# Designing a minibinder against a DUF4864 protein

The target is a DUF4864 domain-containing protein from Rhodobacterales.

Target sequence: MRNLISARAFSLVVALALAGPAAAQQAEIAETIQRQMDAFLAEDEGAAFGFASPGIQGLFGTPENFGRMVRDGYPMVWSPGDVRFGKLAERGGLWVQNVYVSDAAGAPHLLEYTMEQIDGRWCIAGVRILEMPEAAV

Starting binder sequence: SEENKFTEEEIEKVRKKLIKEAKKVKKELKERKKRGKPVNEEDIEKLFKLLGKIKNPVDVMEAIYQIPRIANAQ

Folding the sequences together gives this model.
């Protein structure tokens, strides 16, 4: 049973002495995304599925179906080249991370990752493909 | 179809789950309207059109994005 107002999940961030709370949070979010991409590169669909939110896991049911979904719709996530993390923003109680990634052919893509923290762990709750902006400064 | 493709059977399973979620949102918004709160019914219509046109994983993920957005828009 899906909770339609789950976007207000409480985020408890343990302060990191090195970088302050906001920078530490962004680093944790980026690490989660990178770990899932690394799992895809290693063809470890079970590990990649584990980074998806419970909602995503419930919709697709198995690592194999999830993996086919990503491979078919998000080849730049299935086999990423260069990865660069852009702006992080909070929207509606969830965190939204821009990710610049090249695909296997070297073409650039801009992705928007929706991030959810559940029991101190970051999960990927969604990915959208955005139009690339013109050369940004 | 190809080995790497998210199958039409799996698309249909997810579509059905997403339609159930969209219907719950529609009911909730109908109740909000009865209590005098603002509701964007155009967004609900667009969501059901999107659900009816799901053909690939990107369409599925767009619907996943839209449902909570519409539920929480007010």
């Amino acid at each position: 049973m899906r909770n339609l107002i789950s976007a207000r999940a409480f985020s408890l961030v343990v302060a990191l002495a090195l970088a302050g709370p906001a920078a530490a949070q962004q680093a944790e979010i980026a690490e989660t995304i990178q770990r899932q991409m690394d799992a895809f590169l290693a063809e470890d669909e079970g590990a990649a599925f584990g980074f998806a939110s419970p909602g995503i896991q419930g919709l697709f049911g198995t690592p194999e179906n999830f993996g086919r979904m990503v491979r078919d719709g998000y080849p730049m996530v299935w086999s990423p080249g260069d990865v660069r993390f852009g702006k992080l923003a909070e929207r509606g109680g969830l965190w939204v991370q821009n990710v610049y990634v090249s695909d296997a052919a070297g073409a650039p893509h801009l992705l928007e990752y929706t991030m959810e923290q559940i029991d101190g762990r970051w999960c990927i709750a969604g990915v959208r493909i955005l139009e690339m902006p013109e050369a940004a400064v | 179809s190809e080995e790497n493709k998210f199958t039409e059977e799996e698309i249909e399973k997810v579509r059905k789950k997403l339609i159930k979620e969209a219907k719950k949102v529609k009911k909730e918004l109908k109740e909000r309207k009865k209590r005098g709160k603002p509701v964007n019914e155009e967004d609900i219509e667009k969501l059901f059109k999107l659900l009816g046109k799901i053909k690939n994983p990107v369409d599925v993920m767009e619907a996943i994005y839209q449902i909570p957005r519409i539920a929480n828009a007010q």

All structures and outcomes below are model predictions, and none has been tested experimentally.

## Variant 1: Pro57 to Lys, Ile64 to Leu

Both mutations lie in the binder's third helix. Pro57 rests against the target's Met69, Asp72 and Gly73, and Ile64 against its Ile56, Leu59 and Phe60. The variant is predicted to bind far more weakly than the starting design, which remains the current lead. No reliable complex emerges. A long, charged lysine or a differently branched leucine could each disturb the fit, and their effects cannot be separated.

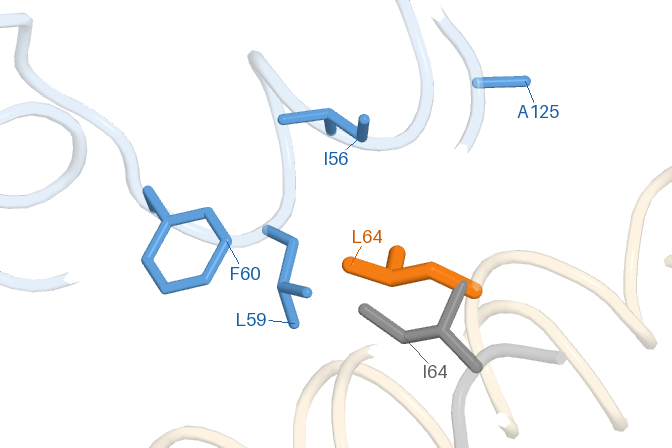
Ile64 to Leu near target Ile56, Leu59 and Phe60, with the old side chain gray, the new one orange and target residues blue. Only one of the repeated predictions is pictured each time, with dashes for its possible hydrogen bonds; a bond that most other predictions lack is treated as absent in the text.

## Variant 2: Lys5 to Arg, Lys17 to Gln

The binder's loop residue Lys5 grazes target Arg68 and Asp72. Lys17, in the first helix, lies against target Leu59 and hydrogen-bonds to the backbone of Gly58 and Leu59. Together the mutations lower predicted affinity and are dropped. Arg5 settles against Asp72, while Gln17 keeps the Leu59 contact without the hydrogen bonds. That loss need not be the cause, since two residues change at once.

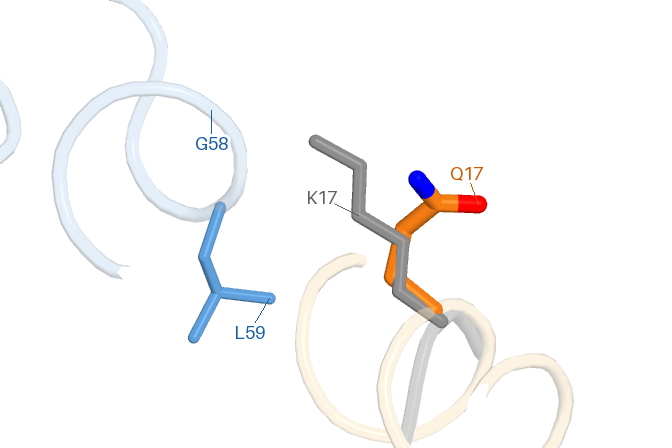
Lys17 to Gln beside target Gly58 and Leu59.

## Variant 3: Pro57 to Asp, Ile67 to Phe

Binder Pro57 touches target Met69, Asp72 and Gly73, whereas Ile67, in the same helix, has no lasting target contact. When modeled, this pair appears to impair binding severely, and the lead stands. The binder has no dependable placement. Aspartate may suit the site poorly, or the bulky phenylalanine may disrupt the binder's own packing.

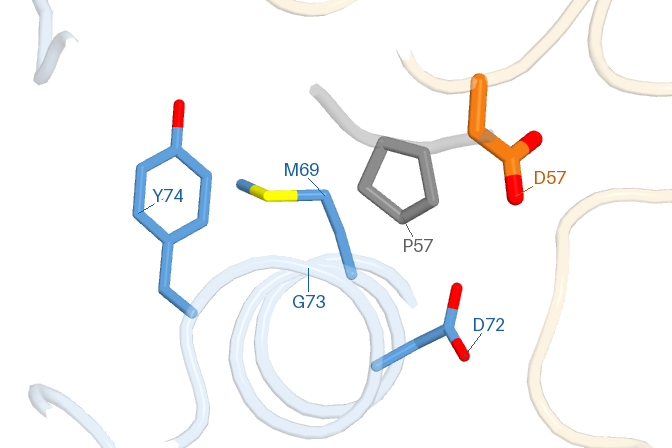
Pro57 to Asp near target Met69, Asp72, Gly73 and Tyr74.

## Variant 4: Asn4 to Gly, Glu21 to Ala

Asn4, in the binder's opening loop, leans on target Arg71. Glu21, in the first helix, makes no steady contact. This variant is predicted to be comparable to the current lead and is not kept. Gly4 only brushes Arg68, Arg71 and Asp72, and Ala21 stays clear of the target, suggesting that neither original side chain contributes much.

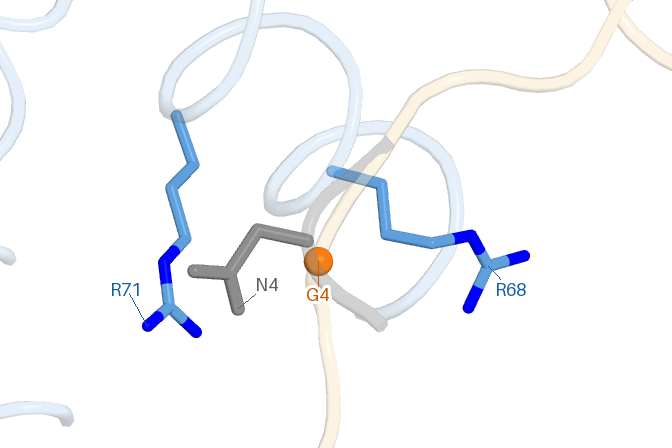
Asn4 to Gly near target Arg68 and Arg71.

## Variant 5: Asn4 to Arg, Pro57 to Val

These mutations replace the binder residues that meet target Arg71 (Asn4) and Met69, Asp72 and Gly73 (Pro57). Predicted affinity falls sharply, so both are discarded. The model finds no convincing binding arrangement. Arg4 might be repelled by the target's Arg68 and Arg71, and the β-branched valine might fit poorly, but neither is tested alone.

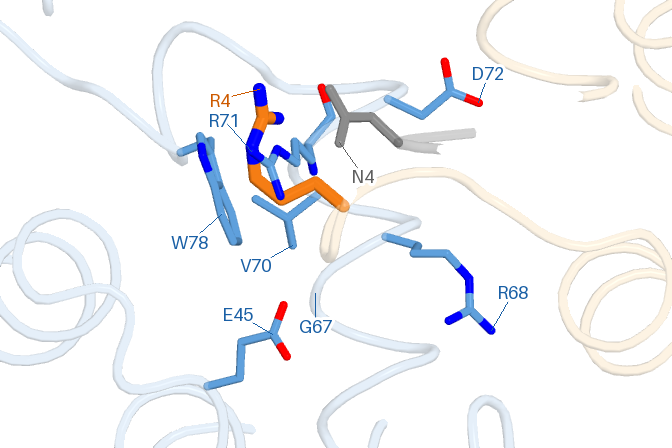
Asn4 to Arg, with the variant laid onto the earlier design's pose near target Arg68, Arg71 and Asp72.

## Variant 6: Lys17 to Met, Val58 to Ile

Binder Lys17 donates hydrogen bonds to the backbone of target Gly58 and Leu59, and Val58, in the third helix, sits against target Gly73 and Tyr74. The modeled pair appears to impair binding and is set aside. Met17 still touches Leu59 but cannot donate those bonds. Ile58 keeps Tyr74 and trades Gly73 for Ile129, while binder Pro68 gains contact with target Leu94. Added hydrophobic contacts evidently do not guarantee a better overall fit.

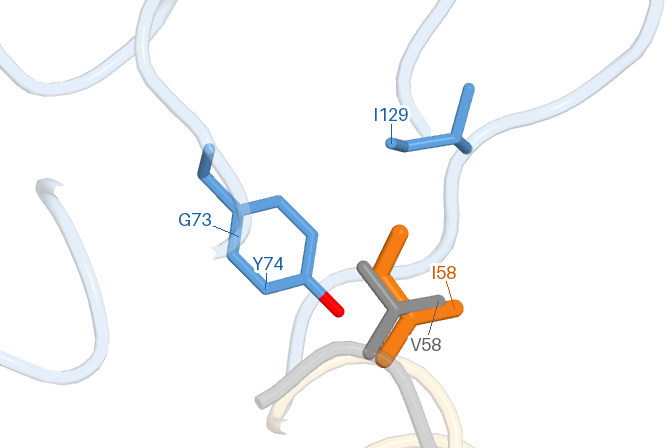
Val58 to Ile near target Gly73, Tyr74 and Ile129.

## Variant 7: Glu3 to Met

Glu3, in the binder's opening loop, has no persistent target contact. With methionine here, the binder is predicted to match the current lead, which is retained. Met3 skims target Arg68, and binder Ile64 loses contact with target Ile56. The new side chain probably remains too exposed to gain much from being hydrophobic.

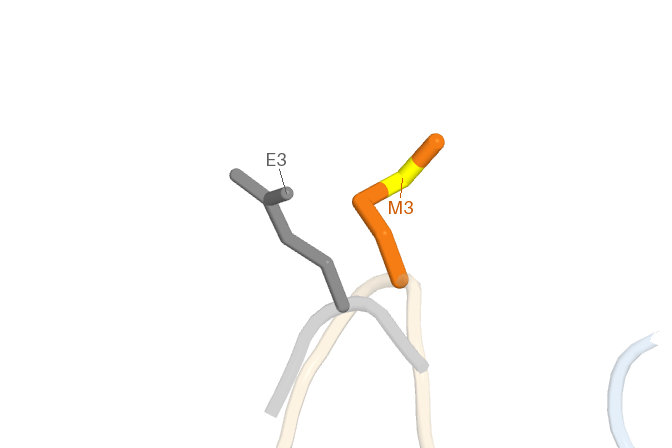
Glu3 to Met, with no target residue close enough to draw.

## Variant 8: Glu10 to Arg, Tyr65 to Trp

Glu10, in the binder's first helix, contacts target Asn65. Tyr65, in its third helix, lies against target Arg128. The mutations greatly reduce predicted affinity and are not adopted. No trustworthy complex is obtained. The charge reversal near target Arg68 could be unfavorable, as could fitting a larger ring against the target's strands.

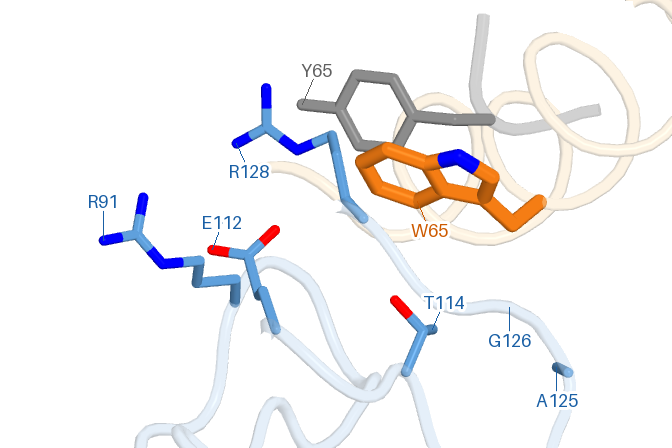
Tyr65 to Trp near target Arg91, Glu112, Thr114 and Arg128.

## Variant 9: Glu3 to Ile

Binder Glu3, which lacks a steady target partner, now becomes a branched hydrophobic residue. In the model, binding appears unaffected, and the lead is unchanged. Like methionine, Ile3 only grazes target Arg68. Both results suggest that this position offers little surface to bury.

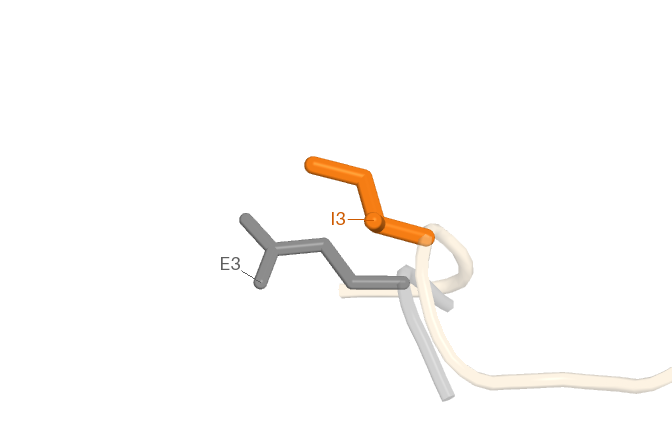
Glu3 to Ile, with no target residue near enough to show.

## Variant 10: Lys5 to Arg, Val60 to Ile

Binder Lys5 lightly touches target Arg68 and Asp72, and Val60, in the third helix, presses against target Phe60. The variant is predicted to bind more strongly and becomes the current lead, carrying both mutations forward. The contact partners stay the same. Isoleucine's extra carbon may fill the space beside Phe60 better, but arginine may also contribute, despite its presence in the weaker variant 2.

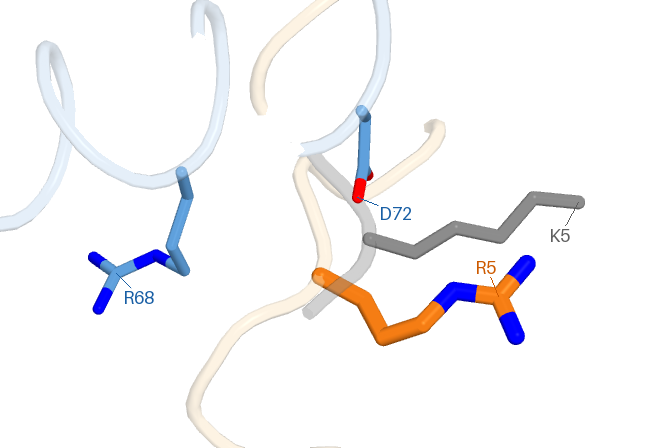
Lys5 to Arg beside target Arg68 and Asp72.

## Variant 11: Lys17 to Thr

Binder Lys17 still touches target Leu59 and hydrogen-bonds to the backbone there and at Gly58. Threonine leaves predicted affinity about the same and is not kept. Thr17 retains the Leu59 contact without the hydrogen bonds, and binder Phe6 loses its packing against target Asp72. The lysine's bonds therefore seem dispensable here, so their loss is a doubtful explanation for variants 2 and 6.

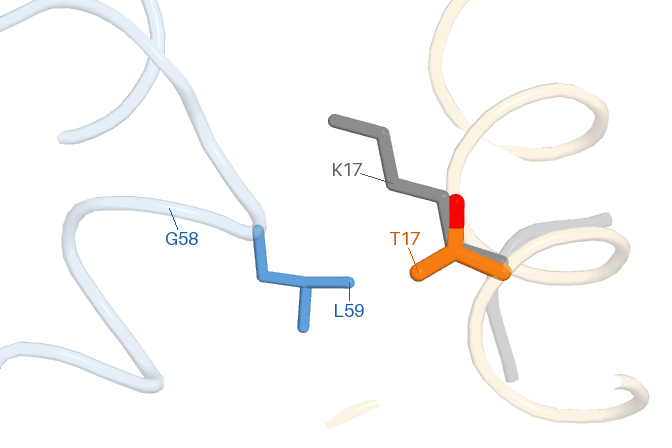
Lys17 to Thr next to target Gly58 and Leu59.

## Variant 12: Glu10 to Asp, Lys23 to Glu

In the current lead, binder Glu10 touches and hydrogen-bonds to target Asn65, while Lys23, in the same helix, has no steady contact. The modeled pair appears to enhance binding, and both mutations enter the lead. Asp10 only brushes Asn65 and Arg68, Glu23 stays off the interface, and binder Val58 loses target Gly73. These contacts do not explain the gain. A more negative binder may complement the target's nearby arginines.

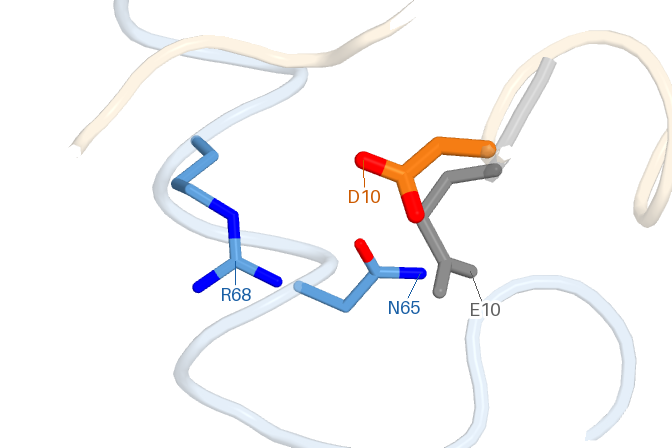
Glu10 to Asp near target Asn65 and Arg68.

## Variant 13: Phe6 to Glu, Glu62 to Val

The binder's loop residue Phe6 nestles among target Phe60, Asn65, Arg68, Met69 and Asp72, with a backbone hydrogen bond to Asp72. Glu62, in the third helix, forms a salt bridge with target Arg128. This variant is predicted to be far weaker than the current lead and is dropped. Its position on the target is unresolved. Placing a charge in the ring's partly hydrophobic site is plausibly costly, although the salt-bridging side chain is removed too.

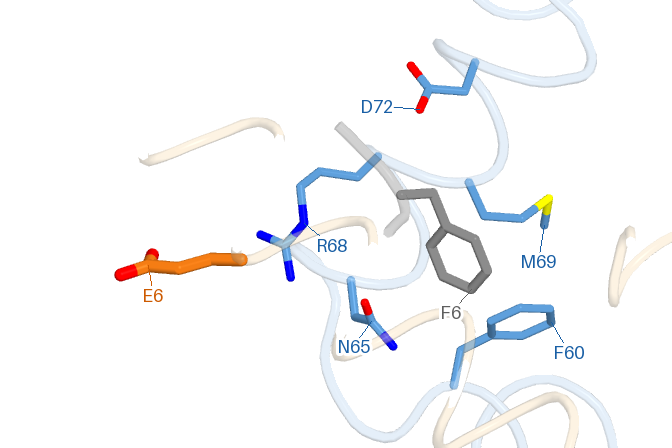
Phe6 to Glu, with the variant laid onto the earlier design's pose among target Phe60, Asn65, Arg68, Met69 and Asp72.

## Variant 14: Phe6 to Leu, Asp10 to Pro

Binder Phe6 fills the site beside target Phe60 and Met69, while Asp10 skims target Asn65 and Arg68. The mutations lower predicted affinity greatly, and the lead stands. Leu6 merely grazes Arg68, losing the other contacts and the backbone hydrogen bond. Pro10 keeps the light contacts of Asp10. Leucine may be a poor substitute for the flat ring, or proline may distort the first helix and displace the loop.

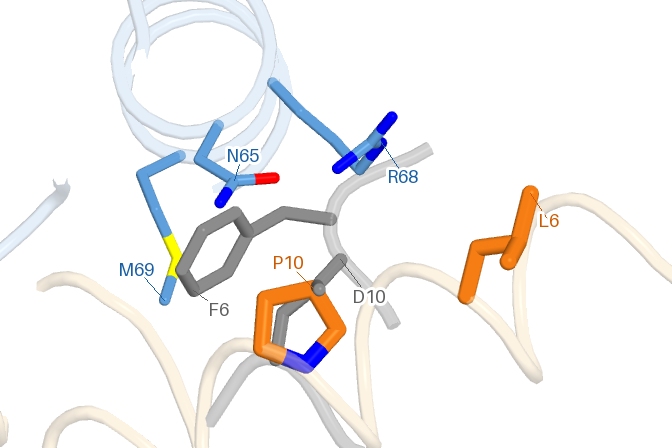
Phe6 to Leu and Asp10 to Pro, with the old binder laid onto the new pose near target Asn65, Arg68 and Met69.

## Variant 15: Pro68 to Leu

Pro68, in the binder's third helix, makes no steady target contact in the current lead. Modeled with leucine, the binder appears to bind more tightly, and it becomes the new lead. Leu68 reaches Leu94 and Ala125 on the target's strands, and binder Asn72 also meets Leu94, although binder Val14 loses target Leu59. This single mutation probably helps by burying more hydrophobic surface. Restoring a backbone NH may also steady the helix.

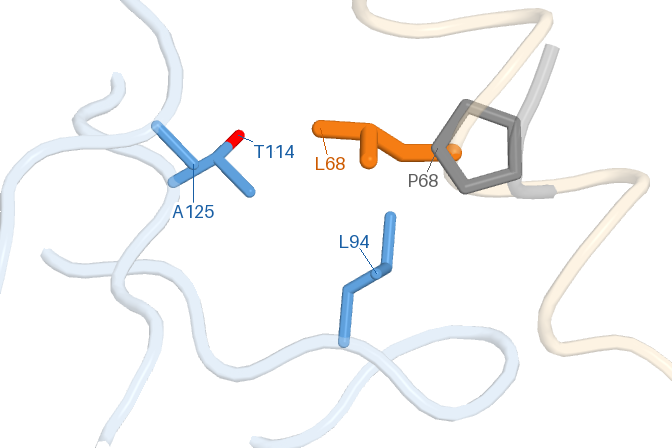
Pro68 to Leu near target Leu94, Thr114 and Ala125.

## Variant 16: Pro57 to Glu

Binder Pro57 now rests on target Met69 and Gly73. The glutamate variant is predicted to be comparable to the current lead and is not adopted. Glu57 keeps both contacts and adds target Asp72, bringing like charges close, while binder Val58 loses target Tyr74. Proline thus seems nonessential in this lead. The earlier setbacks with lysine, aspartate and valine may reflect those particular side chains, their companion mutations or the older background.

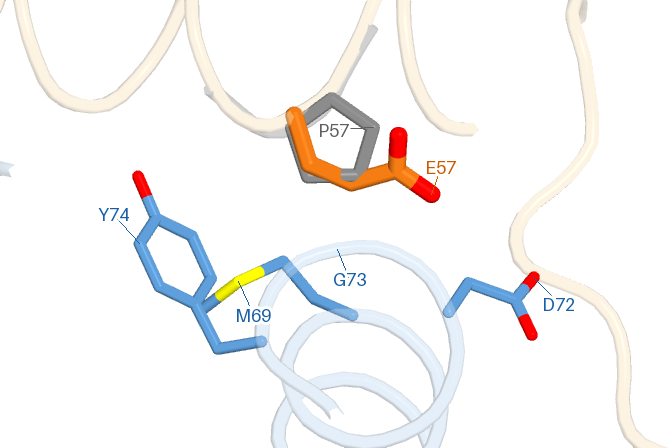
Pro57 to Glu among target Met69, Asp72, Gly73 and Tyr74.

## Variant 17: Val14 to Thr, Glu62 to Ser

Val14, in the binder's first helix, touches target Phe60, and binder Glu62 pairs with target Arg128. The mutations leave predicted affinity essentially unchanged and are not kept. Thr14 contacts Leu59 instead, Ser62 has no steady partner, and binder Phe6 loses target Asn65. The salt bridge appears expendable here, which points toward, without proving, Phe6 to Glu as the main liability in variant 13.

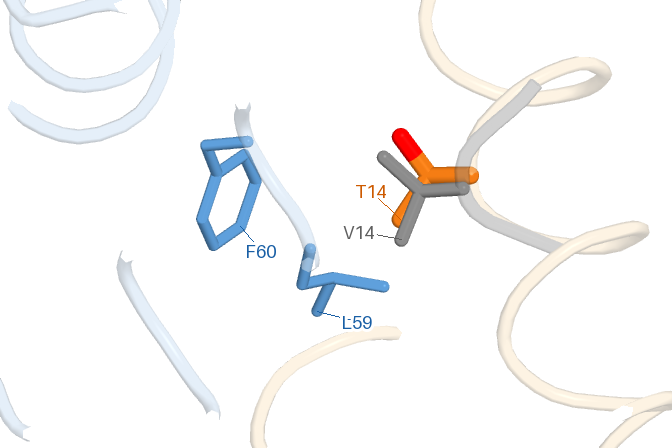
Val14 to Thr beside target Leu59 and Phe60.

## The final design

The best design is variant 15, which combines Lys5 to Arg, Glu10 to Asp, Lys23 to Glu, Val60 to Ile and Pro68 to Leu. It is predicted to bind far better than the starting design, with a confidently modeled interface.

Final binder sequence: SEENRFTEEDIEKVRKKLIKEAEKVKKELKERKKRGKPVNEEDIEKLFKLLGKIKNPVDIMEAIYQILRIANAQ

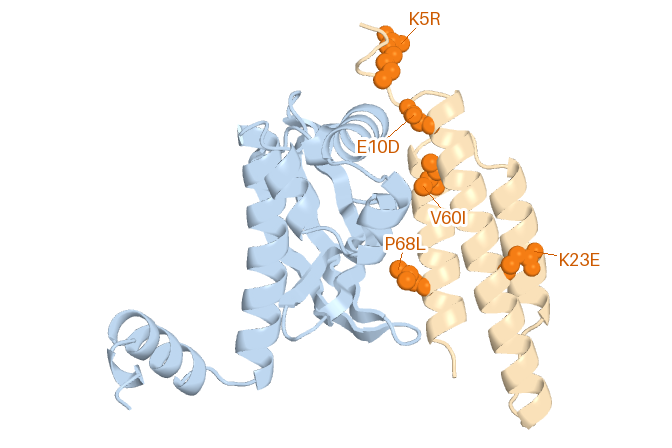
The whole final complex, with the target pale blue, the binder pale orange and side chains that differ from the start as orange spheres.

## What the target wants from a binder

The predictions favor hydrophobic coverage of the target's Ile56, Leu59, Phe60, Met69 and Tyr74. Binder Met61 sits centrally against Phe60, Met69, Tyr74 and Gly126, flanked by Val14, Leu18, Pro57, Val58 and Ile64. Met61 and Leu18 are never varied, so their importance is inferred from contacts alone.

At one side, the models favor an aromatic ring at binder position 6, with its backbone bonded to target Asp72. At the other, they favor leucine at binder position 68, covering target Leu94 and Ala125, while binder Tyr65 meets Leu94 and Arg128. Leu68 is the only gain traced to one mutation. Binder Arg5 with Ile60, and Asp10 with Glu23, are supported only as pairs.

The binder's Lys17 hydrogen bonds and Glu62 salt bridge seem optional, and hydrophobic residues at its position 3 bring no predicted benefit. Replacing Phe6 is best avoided. Caution also applies to binder variants with arginine or proline at 10, tryptophan at 65, or lysine, aspartate or valine at 57, although each of these large predicted losses involves a second mutation.